Engineer: The target is an SCP2 domain-containing protein from unclassified Spirochaetota: MKFKLLLYILGRKLIKKANSDAEFKKKVSEKNCVVQIKTADNKKGRYYTFSNGTVTSTGGIAQNPAVSLVWKDAKTAFDAMKSGKTMEALQNGSLKLEGDGATALWFAGIAKEAK

The starting antibody Fv, numbered sequentially along each chain, is: VH: QVQLVQSGAEVKKPGSSVKVSCKASGGTLSYYVISWVRQAPGQGLEWMGWIFAYFGKINYAQKFQGRVIITADESSNTAYMELNSLKSEDTAVYYCAKASSRIKFNNDITPILYFDIWGQGTMVTVSS VL: DIVLTQTPLSLPVSLGDQASISCRSSQSLVNSDGDTMLHWYLQKPGQSPKLLIYKASNRFSGVPDRFSGSGSGTDFTLKISRVEAEDLGVYFCSQGVNGKSVTFGAGTKLELK

Structure prediction before any mutation:
Amino acid sequence: MKFKLLLYILGRKLIKKANSDAEFKKKVSEKNCVVQIKTADNKKGRYYTFSNGTVTSTGGIAQNPAVSLVWKDAKTAFDAMKSGKTMEALQNGSLKLEGDGATALWFAGIAKEAK
Amino acid sequence: QVQLVQSGAEVKKPGSSVKVSCKASGGTLSYYVISWVRQAPGQGLEWMGWIFAYFGKINYAQKFQGRVIITADESSNTAYMELNSLKSEDTAVYYCAKASSRIKFNNDITPILYFDIWGQGTMVTVSS
Amino acid sequence: DIVLTQTPLSLPVSLGDQASISCRSSQSLVNSDGDTMLHWYLQKPGQSPKLLIYKASNRFSGVPDRFSGSGSGTDFTLKISRVEAEDLGVYFCSQGVNGKSVTFGAGTKLELK
């Protein structure tokens, strides 16, 4: 519940900032891709679609994302994302990246800026 | 798509240093592993080192350890390779190249080292 | 250091021939994930190297299907089913199995008879 809500709120913030801040929209326009955040068991997730500066947010699991941010479980994900400790989670294996690593780093940057 | 454009040809004297630049466009350089590879005239490819600026990681080939300095400047989106104490044997074309961005991160951040984008090369001639 | 030995060093061909280039490694190129970290590049005269094959057998985007890579562990082959003029140049194998260092083979020059 808390993890799914956090991913939903992130989608809302990305969409709102892309619609209200021209410099942010430029950064969002750099990629046409799908970025997914999910649990390793594939039971909880959300994916964000970036297309020509437009952001959409969809609950569930994408088939062919450019990159997936894969959390060990929802509680670990919520605690790390809430406390801003995603880099530590990557280093200790609680978070894994599958796919295009550069797109994941780009996404992390725009997500931080959207807060 | 990422492109890499390098600085122009240089002529240097033995004992001096050279600093070659590699400017990225179409992407943020620090999100990629940037590698330096040289090729002496009529010879093969020789890897010198790489930088992954986002994580602050650098690895040098043993042959160049102590003579080569690889850096990156995020504000100019540019990587640099500086080679010190130049000898005539250092006459070569110097390339920068981008490694594949398909990476799995875990406790050890381990890049996948095949180079899908190359700069145009920079000729460095060392002669007296 | 892992040594890559390419044979032959020079391979004269006629257009339309099948060509085969060998790369042999002093150590296994299979990493801890089970991936084979052997790659092939073509350098045409006056140009930068270009990636052809990654992870032993995967064609890079835009590479014609007449190129194929195969092999396992320490013994690898690049094949060109029908050599075209644009295929002439020097072929290099490379490895990056430990994720830290890179080595290249000495190269194989594909040239007209």

Analyst: All structures and outcomes here are model predictions, not laboratory measurements.

Engineer: What does heavy Y54->W do in CDR-H2?

Analyst: It is predicted to impair binding. Tyrosine rests against target M87 and L105, while tryptophan keeps only L105. A backbone hydrogen bond between heavy I103 and target G99 also disappears, so the larger ring may disturb the fit.

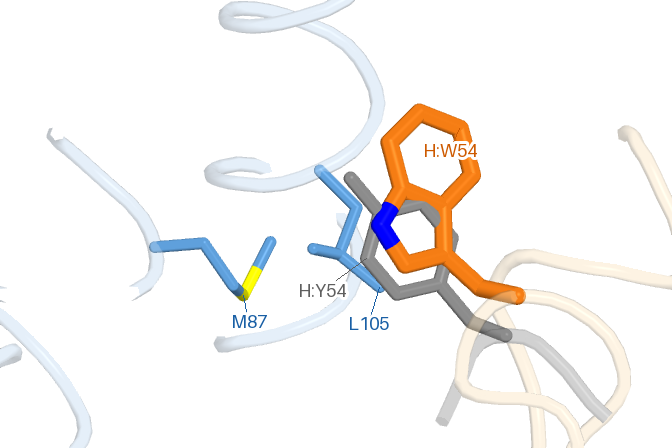
Heavy Y54->W, with the old side chain gray, the new one orange, and target M87 and L105 blue. Throughout, dashed lines are the polar contacts of just the one model drawn; the text goes by what most predictions agree on, which may be fewer bonds.

Engineer: And heavy Y31->M in CDR-H1?

Analyst: That variant is much less likely to bind, by the model. Tyrosine lies against target A102, L105 and W106, a helical patch that probably suits a broad ring. The variant cannot be placed reliably, so methionine's contacts are unknown.

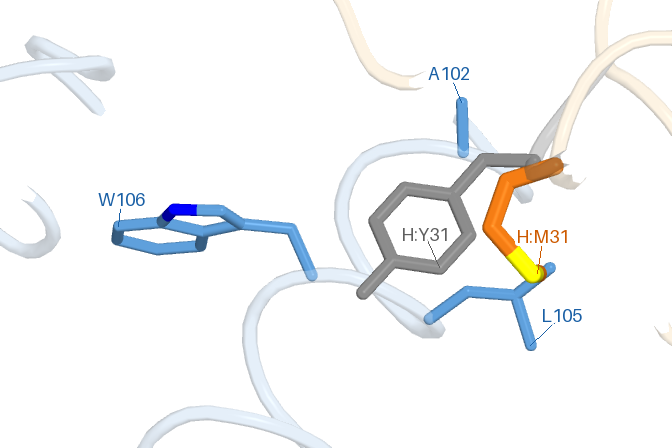
Heavy Y31->M, overlaid on the earlier pose, with target A102, L105 and W106.

Engineer: What about heavy N107->L in CDR-H3?

Analyst: It is expected to be a much weaker binder. Asparagine grazes target L90, Q91, N92 and G93, and leucine grazes the first three. That small difference explains little, though this spot may prefer a polar group.

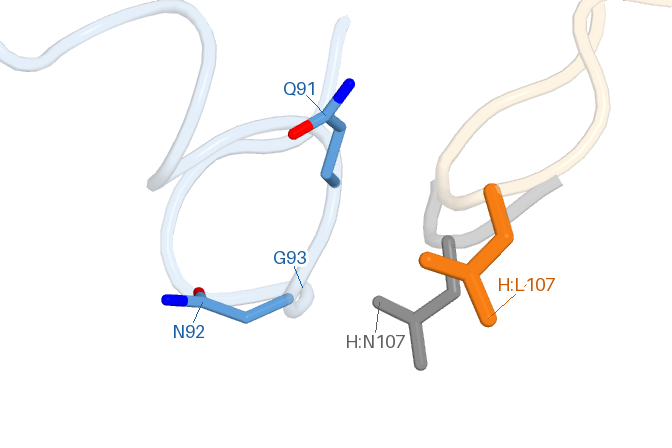
Heavy N107->L beside target Q91, N92 and G93.

Engineer: How does heavy S100->N + S101->F + N106->D fare in that loop?

Analyst: It is predicted to improve binding and becomes the running best. Heavy N100 hydrogen-bonds to target D100 and the A102 backbone, where serine had no lasting contact. Heavy F101 trades serine's contacts with those residues for packing against target G101 and L105, keeping the backbone bond to G101. Heavy 106 stays unengaged.

Elsewhere, heavy Y32 gains a hydrogen bond to target K31 and heavy F105 meets target K96, while heavy F55 loses target M87 and heavy I103 loses its bond to target G99. No single mutation can take the credit.

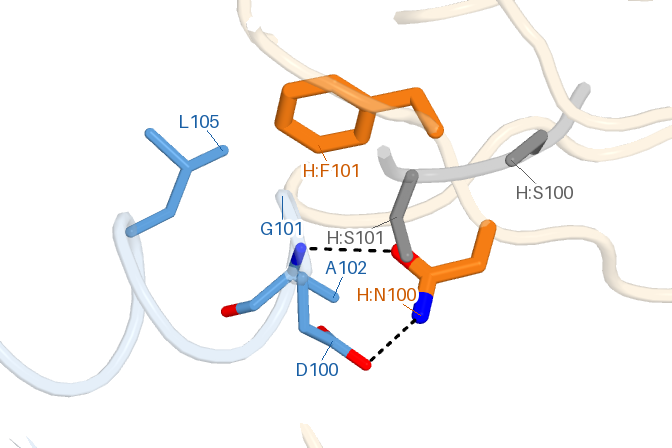
Heavy S100->N + S101->F with target D100, G101, A102 and L105.

Engineer: What about neighbouring heavy R102->D?

Analyst: It is predicted to be strongly deleterious. Arginine only brushes target G99, aspartate only brushes target L97, and heavy F55 loses target L105. The new negative charge may be unwelcome near target E98 and D100, though the contacts do not establish that.

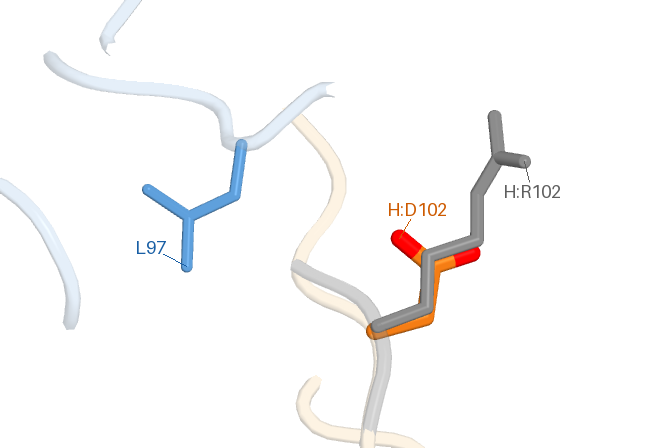
Heavy R102->D near target L97, with the old binder overlaid on the new pose.

Engineer: And heavy I103->Y + F105->R, also in CDR-H3?

Analyst: This variant is predicted to bind more tightly, so both mutations carry forward. Tyrosine sits against target L97 as isoleucine did, while arginine gives up phenylalanine's packing against target K96 and E98 and finds no stable partner. These contacts do not explain the gain.

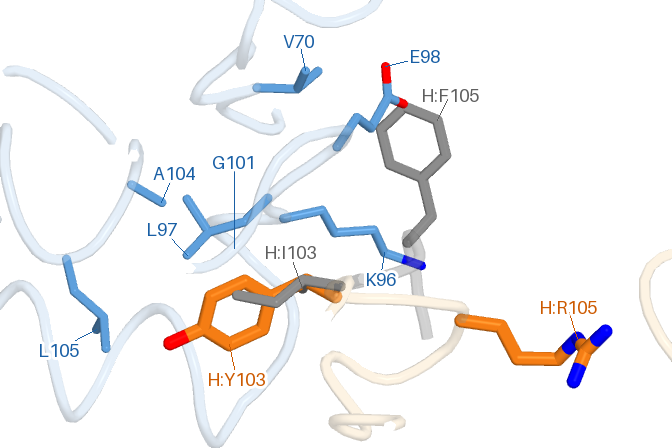
Heavy I103->Y + F105->R with target K96, L97, E98 and nearby residues.

Engineer: What comes of heavy F55->Y + Y103->W, in CDR-H2 and CDR-H3?

Analyst: The pair is predicted to be neutral, and the running best stands. Tryptophan extends from target L97 to G101, A104 and L105, but heavy Y55 only skims L105, which phenylalanine packed against. The effects may cancel, or both may be small.

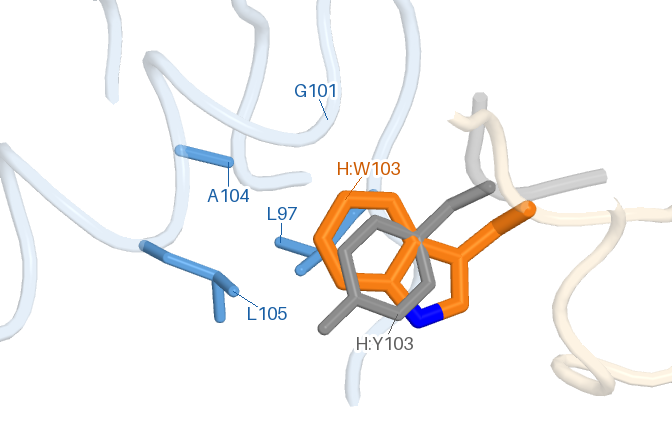
Heavy Y103->W with target L97, G101, A104 and L105.

Engineer: How about heavy Y54->H + N100->L?

Analyst: Much weaker binding is predicted, with no dependable placement. Heavy Y54 lay against target L105, and heavy N100 bonded to target D100 and A102. Leucine's side chain cannot form hydrogen bonds, a plausible cost, but histidine may contribute too.

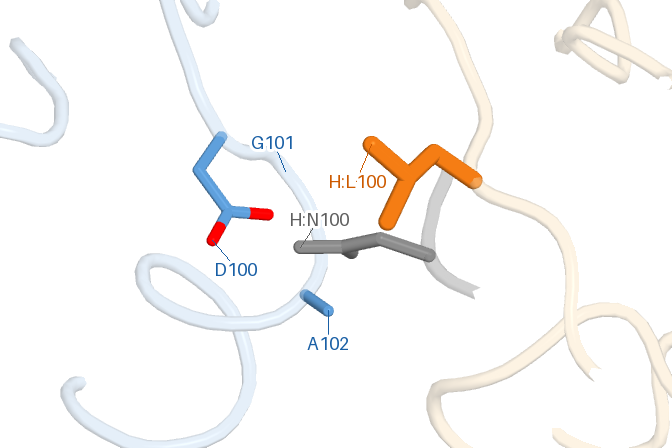
Heavy N100->L with target D100, G101 and A102.

Engineer: And heavy Y32->G + N100->D + Y103->F, in CDR-H1 and CDR-H3?

Analyst: Together they are predicted to impair binding greatly. Glycine loses tyrosine's bond to target K31 and its packing against A102. Aspartate replaces asparagine's hydrogen bonds with a negative charge beside target D100, probably causing repulsion. Phenylalanine keeps target L97 and adds G101, making it the less likely culprit.

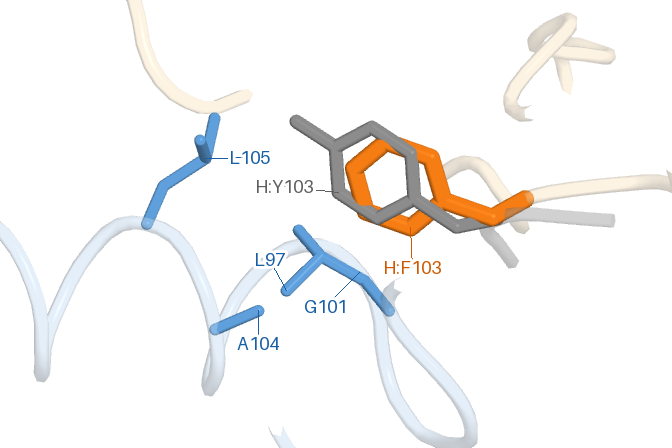
Heavy Y103->F with target L97, G101, A104 and L105.

Engineer: What happens with heavy F55->E + F101->Q + R102->K?

Analyst: This is expected to be a weaker binder. Heavy 55 and 101 both lose target L105, though glutamine keeps the backbone bond to target G101. Lysine merely grazes target G99 and G101. Heavy Y31 gains target A102 and heavy Y103 gains a backbone bond to target G99, apparently too little to offset replacing two hydrophobic rings.

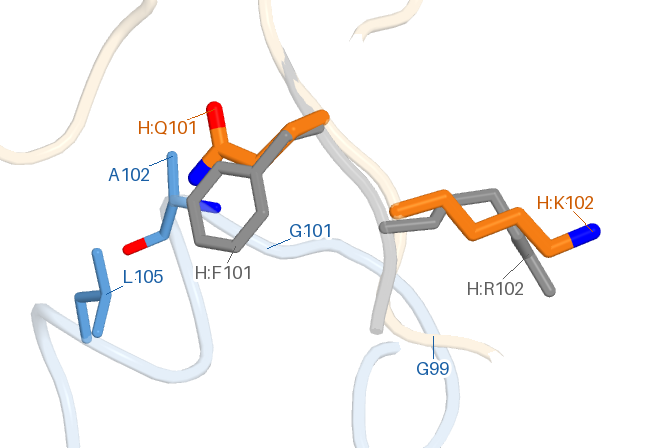
Heavy F101->Q + R102->K with target G99, G101, A102 and L105.

Engineer: What does heavy D108->S do in CDR-H3?

Analyst: It is predicted to be beneficial and joins the running best. Neither residue touches the target consistently, so contacts give no explanation. Removing a negative charge might help the loop's shape or its approach to acidic target residues.

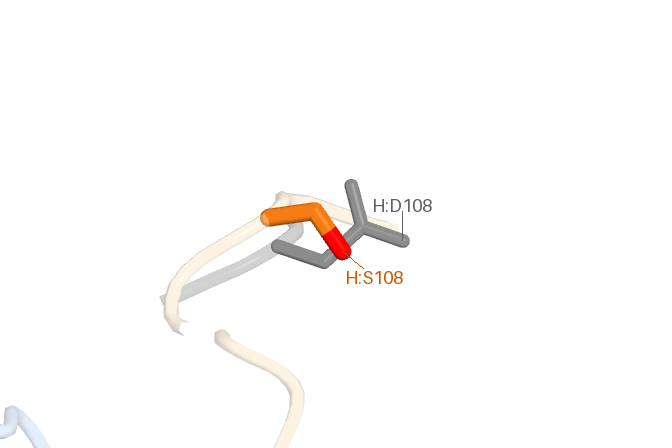
Heavy D108->S, with no target residue close enough to draw.

Engineer: And heavy G27->R + T28->H in CDR-H1?

Analyst: By the model, this variant is far less likely to bind. Glycine only brushed target E30, whereas arginine forms a salt bridge with target E23 and leans on K27. Histidine skims target E30 as threonine did. Heavy F55 loses target L105, so the new contacts may come at the expense of the central fit.

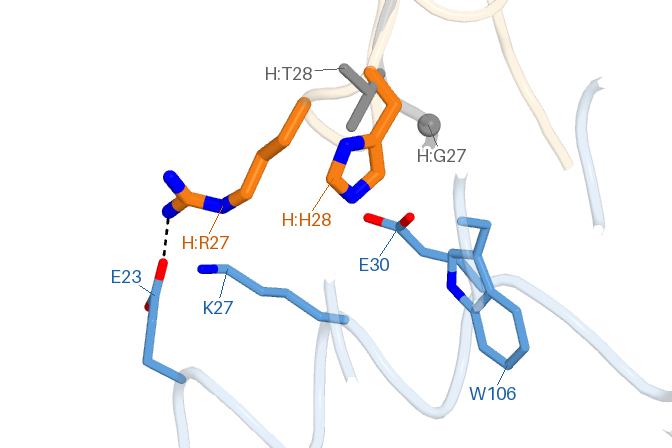
Heavy G27->R + T28->H with target E23, K27, E30 and W106, the old binder overlaid on the new pose.

Engineer: How does heavy T28->H + R102->T + N107->W fare?

Analyst: It is predicted to bind much more weakly. In the running best, heavy N107 hydrogen-bonds to the backbone of target L90 and L95, whereas tryptophan lies against target G93, L95 and K96. Threonine turns a light touch on target G99 into a hydrogen bond, and histidine leaves target E30.

Heavy Y54, F101 and Y103 gain packing, but heavy F55 loses target L105. That loss and the missing asparagine bonds may outweigh the additions.

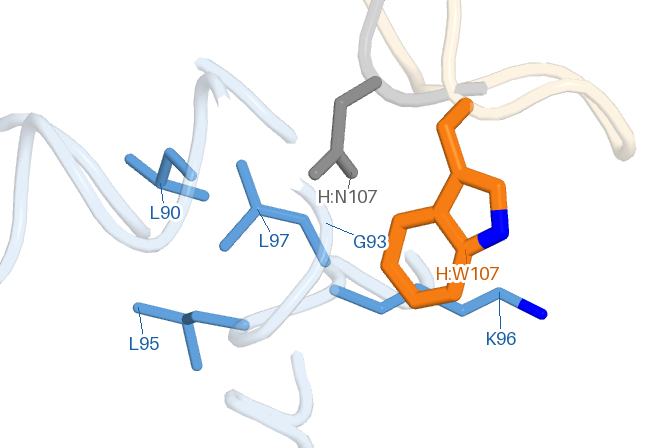
Heavy N107->W with target L90, G93, L95, K96 and L97.

Engineer: What about heavy Y54->M + R102->F?

Analyst: The pair is predicted to be strongly deleterious. Tyrosine rested on target L105 and arginine grazed target G99, but the variant's placement is too uncertain to give new contacts. Losing the tyrosine ring may matter, though either mutation could be responsible.

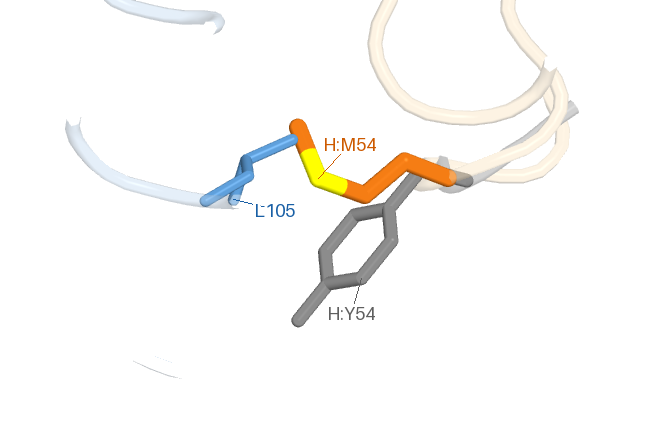
Heavy Y54->M, overlaid on the earlier pose, with target L105.

Engineer: And heavy F101->I?

Analyst: A much weaker binder is expected. Isoleucine keeps the backbone bond and packing with target G101 but loses L105. Heavy F55 also loses that leucine, while heavy F52 picks it up. Hydrophobicity alone seems insufficient, and phenylalanine's reach and flat shape probably matter.

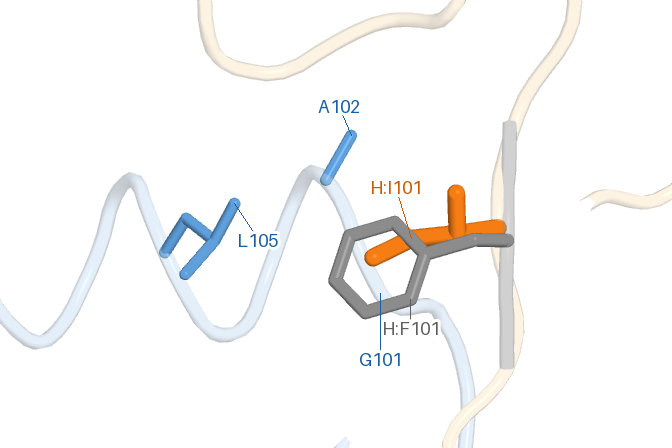
Heavy F101->I with target G101, A102 and L105.

Engineer: What does heavy Y31->P + F101->Y do?

Analyst: It is predicted to impair binding severely, leaving no trustworthy pose. Proline removes the ring that met target L105 and W106 and may distort CDR-H1. Tyrosine adds a hydroxyl where phenylalanine met target G101 and L105. Their effects cannot be separated.

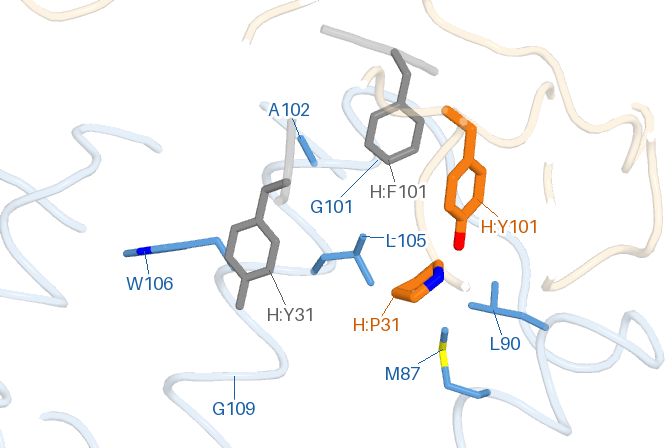
Heavy Y31->P + F101->Y with target G101, A102, L105, W106 and surrounding residues.

Engineer: Which design is best overall?

Analyst: The one carrying heavy S100->N + S101->F + I103->Y + F105->R + N106->D + D108->S, with the light chain unchanged. It has a confidently modelled interface and is predicted to bind far more tightly than the start: VH: QVQLVQSGAEVKKPGSSVKVSCKASGGTLSYYVISWVRQAPGQGLEWMGWIFAYFGKINYAQKFQGRVIITADESSNTAYMELNSLKSEDTAVYYCAKANFRYKRDNSITPILYFDIWGQGTMVTVSS VL: DIVLTQTPLSLPVSLGDQASISCRSSQSLVNSDGDTMLHWYLQKPGQSPKLLIYKASNRFSGVPDRFSGSGSGTDFTLKISRVEAEDLGVYFCSQGVNGKSVTFGAGTKLELK

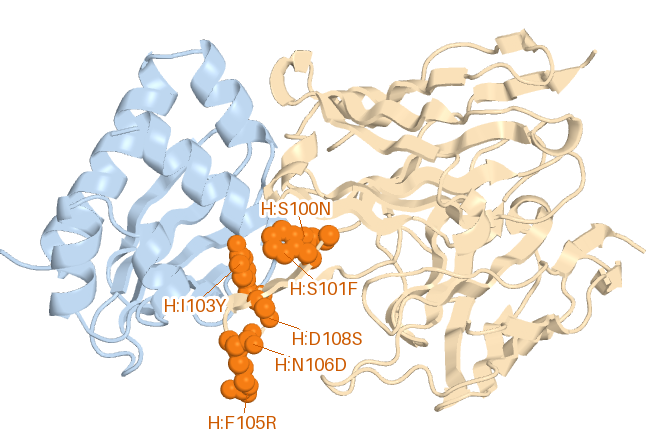
The final complex, with the target pale blue, the binder pale orange and the changed side chains as orange spheres.

Engineer: So what does this target want from a binder?

Analyst: The predictions favor aromatic rings around target L105, supplied by heavy Y31, Y54, F55 and F101, with heavy Y103 against target L97. They also favor neutral hydrogen-bonding side chains: heavy Y32 for target K31, heavy N100 for target D100 and A102, and heavy N107 for the backbone of target L90 and L95. The backbones of heavy F101 and R105 add bonds to target G101 and K96, respectively.

They disfavor aspartate at heavy 102 and 108, and probably at 100, along with methionine at heavy 31, tryptophan at 54, isoleucine at 101 and leucine at 107. Variants that add contacts elsewhere while loosening the packing around target L105 show no predicted gain.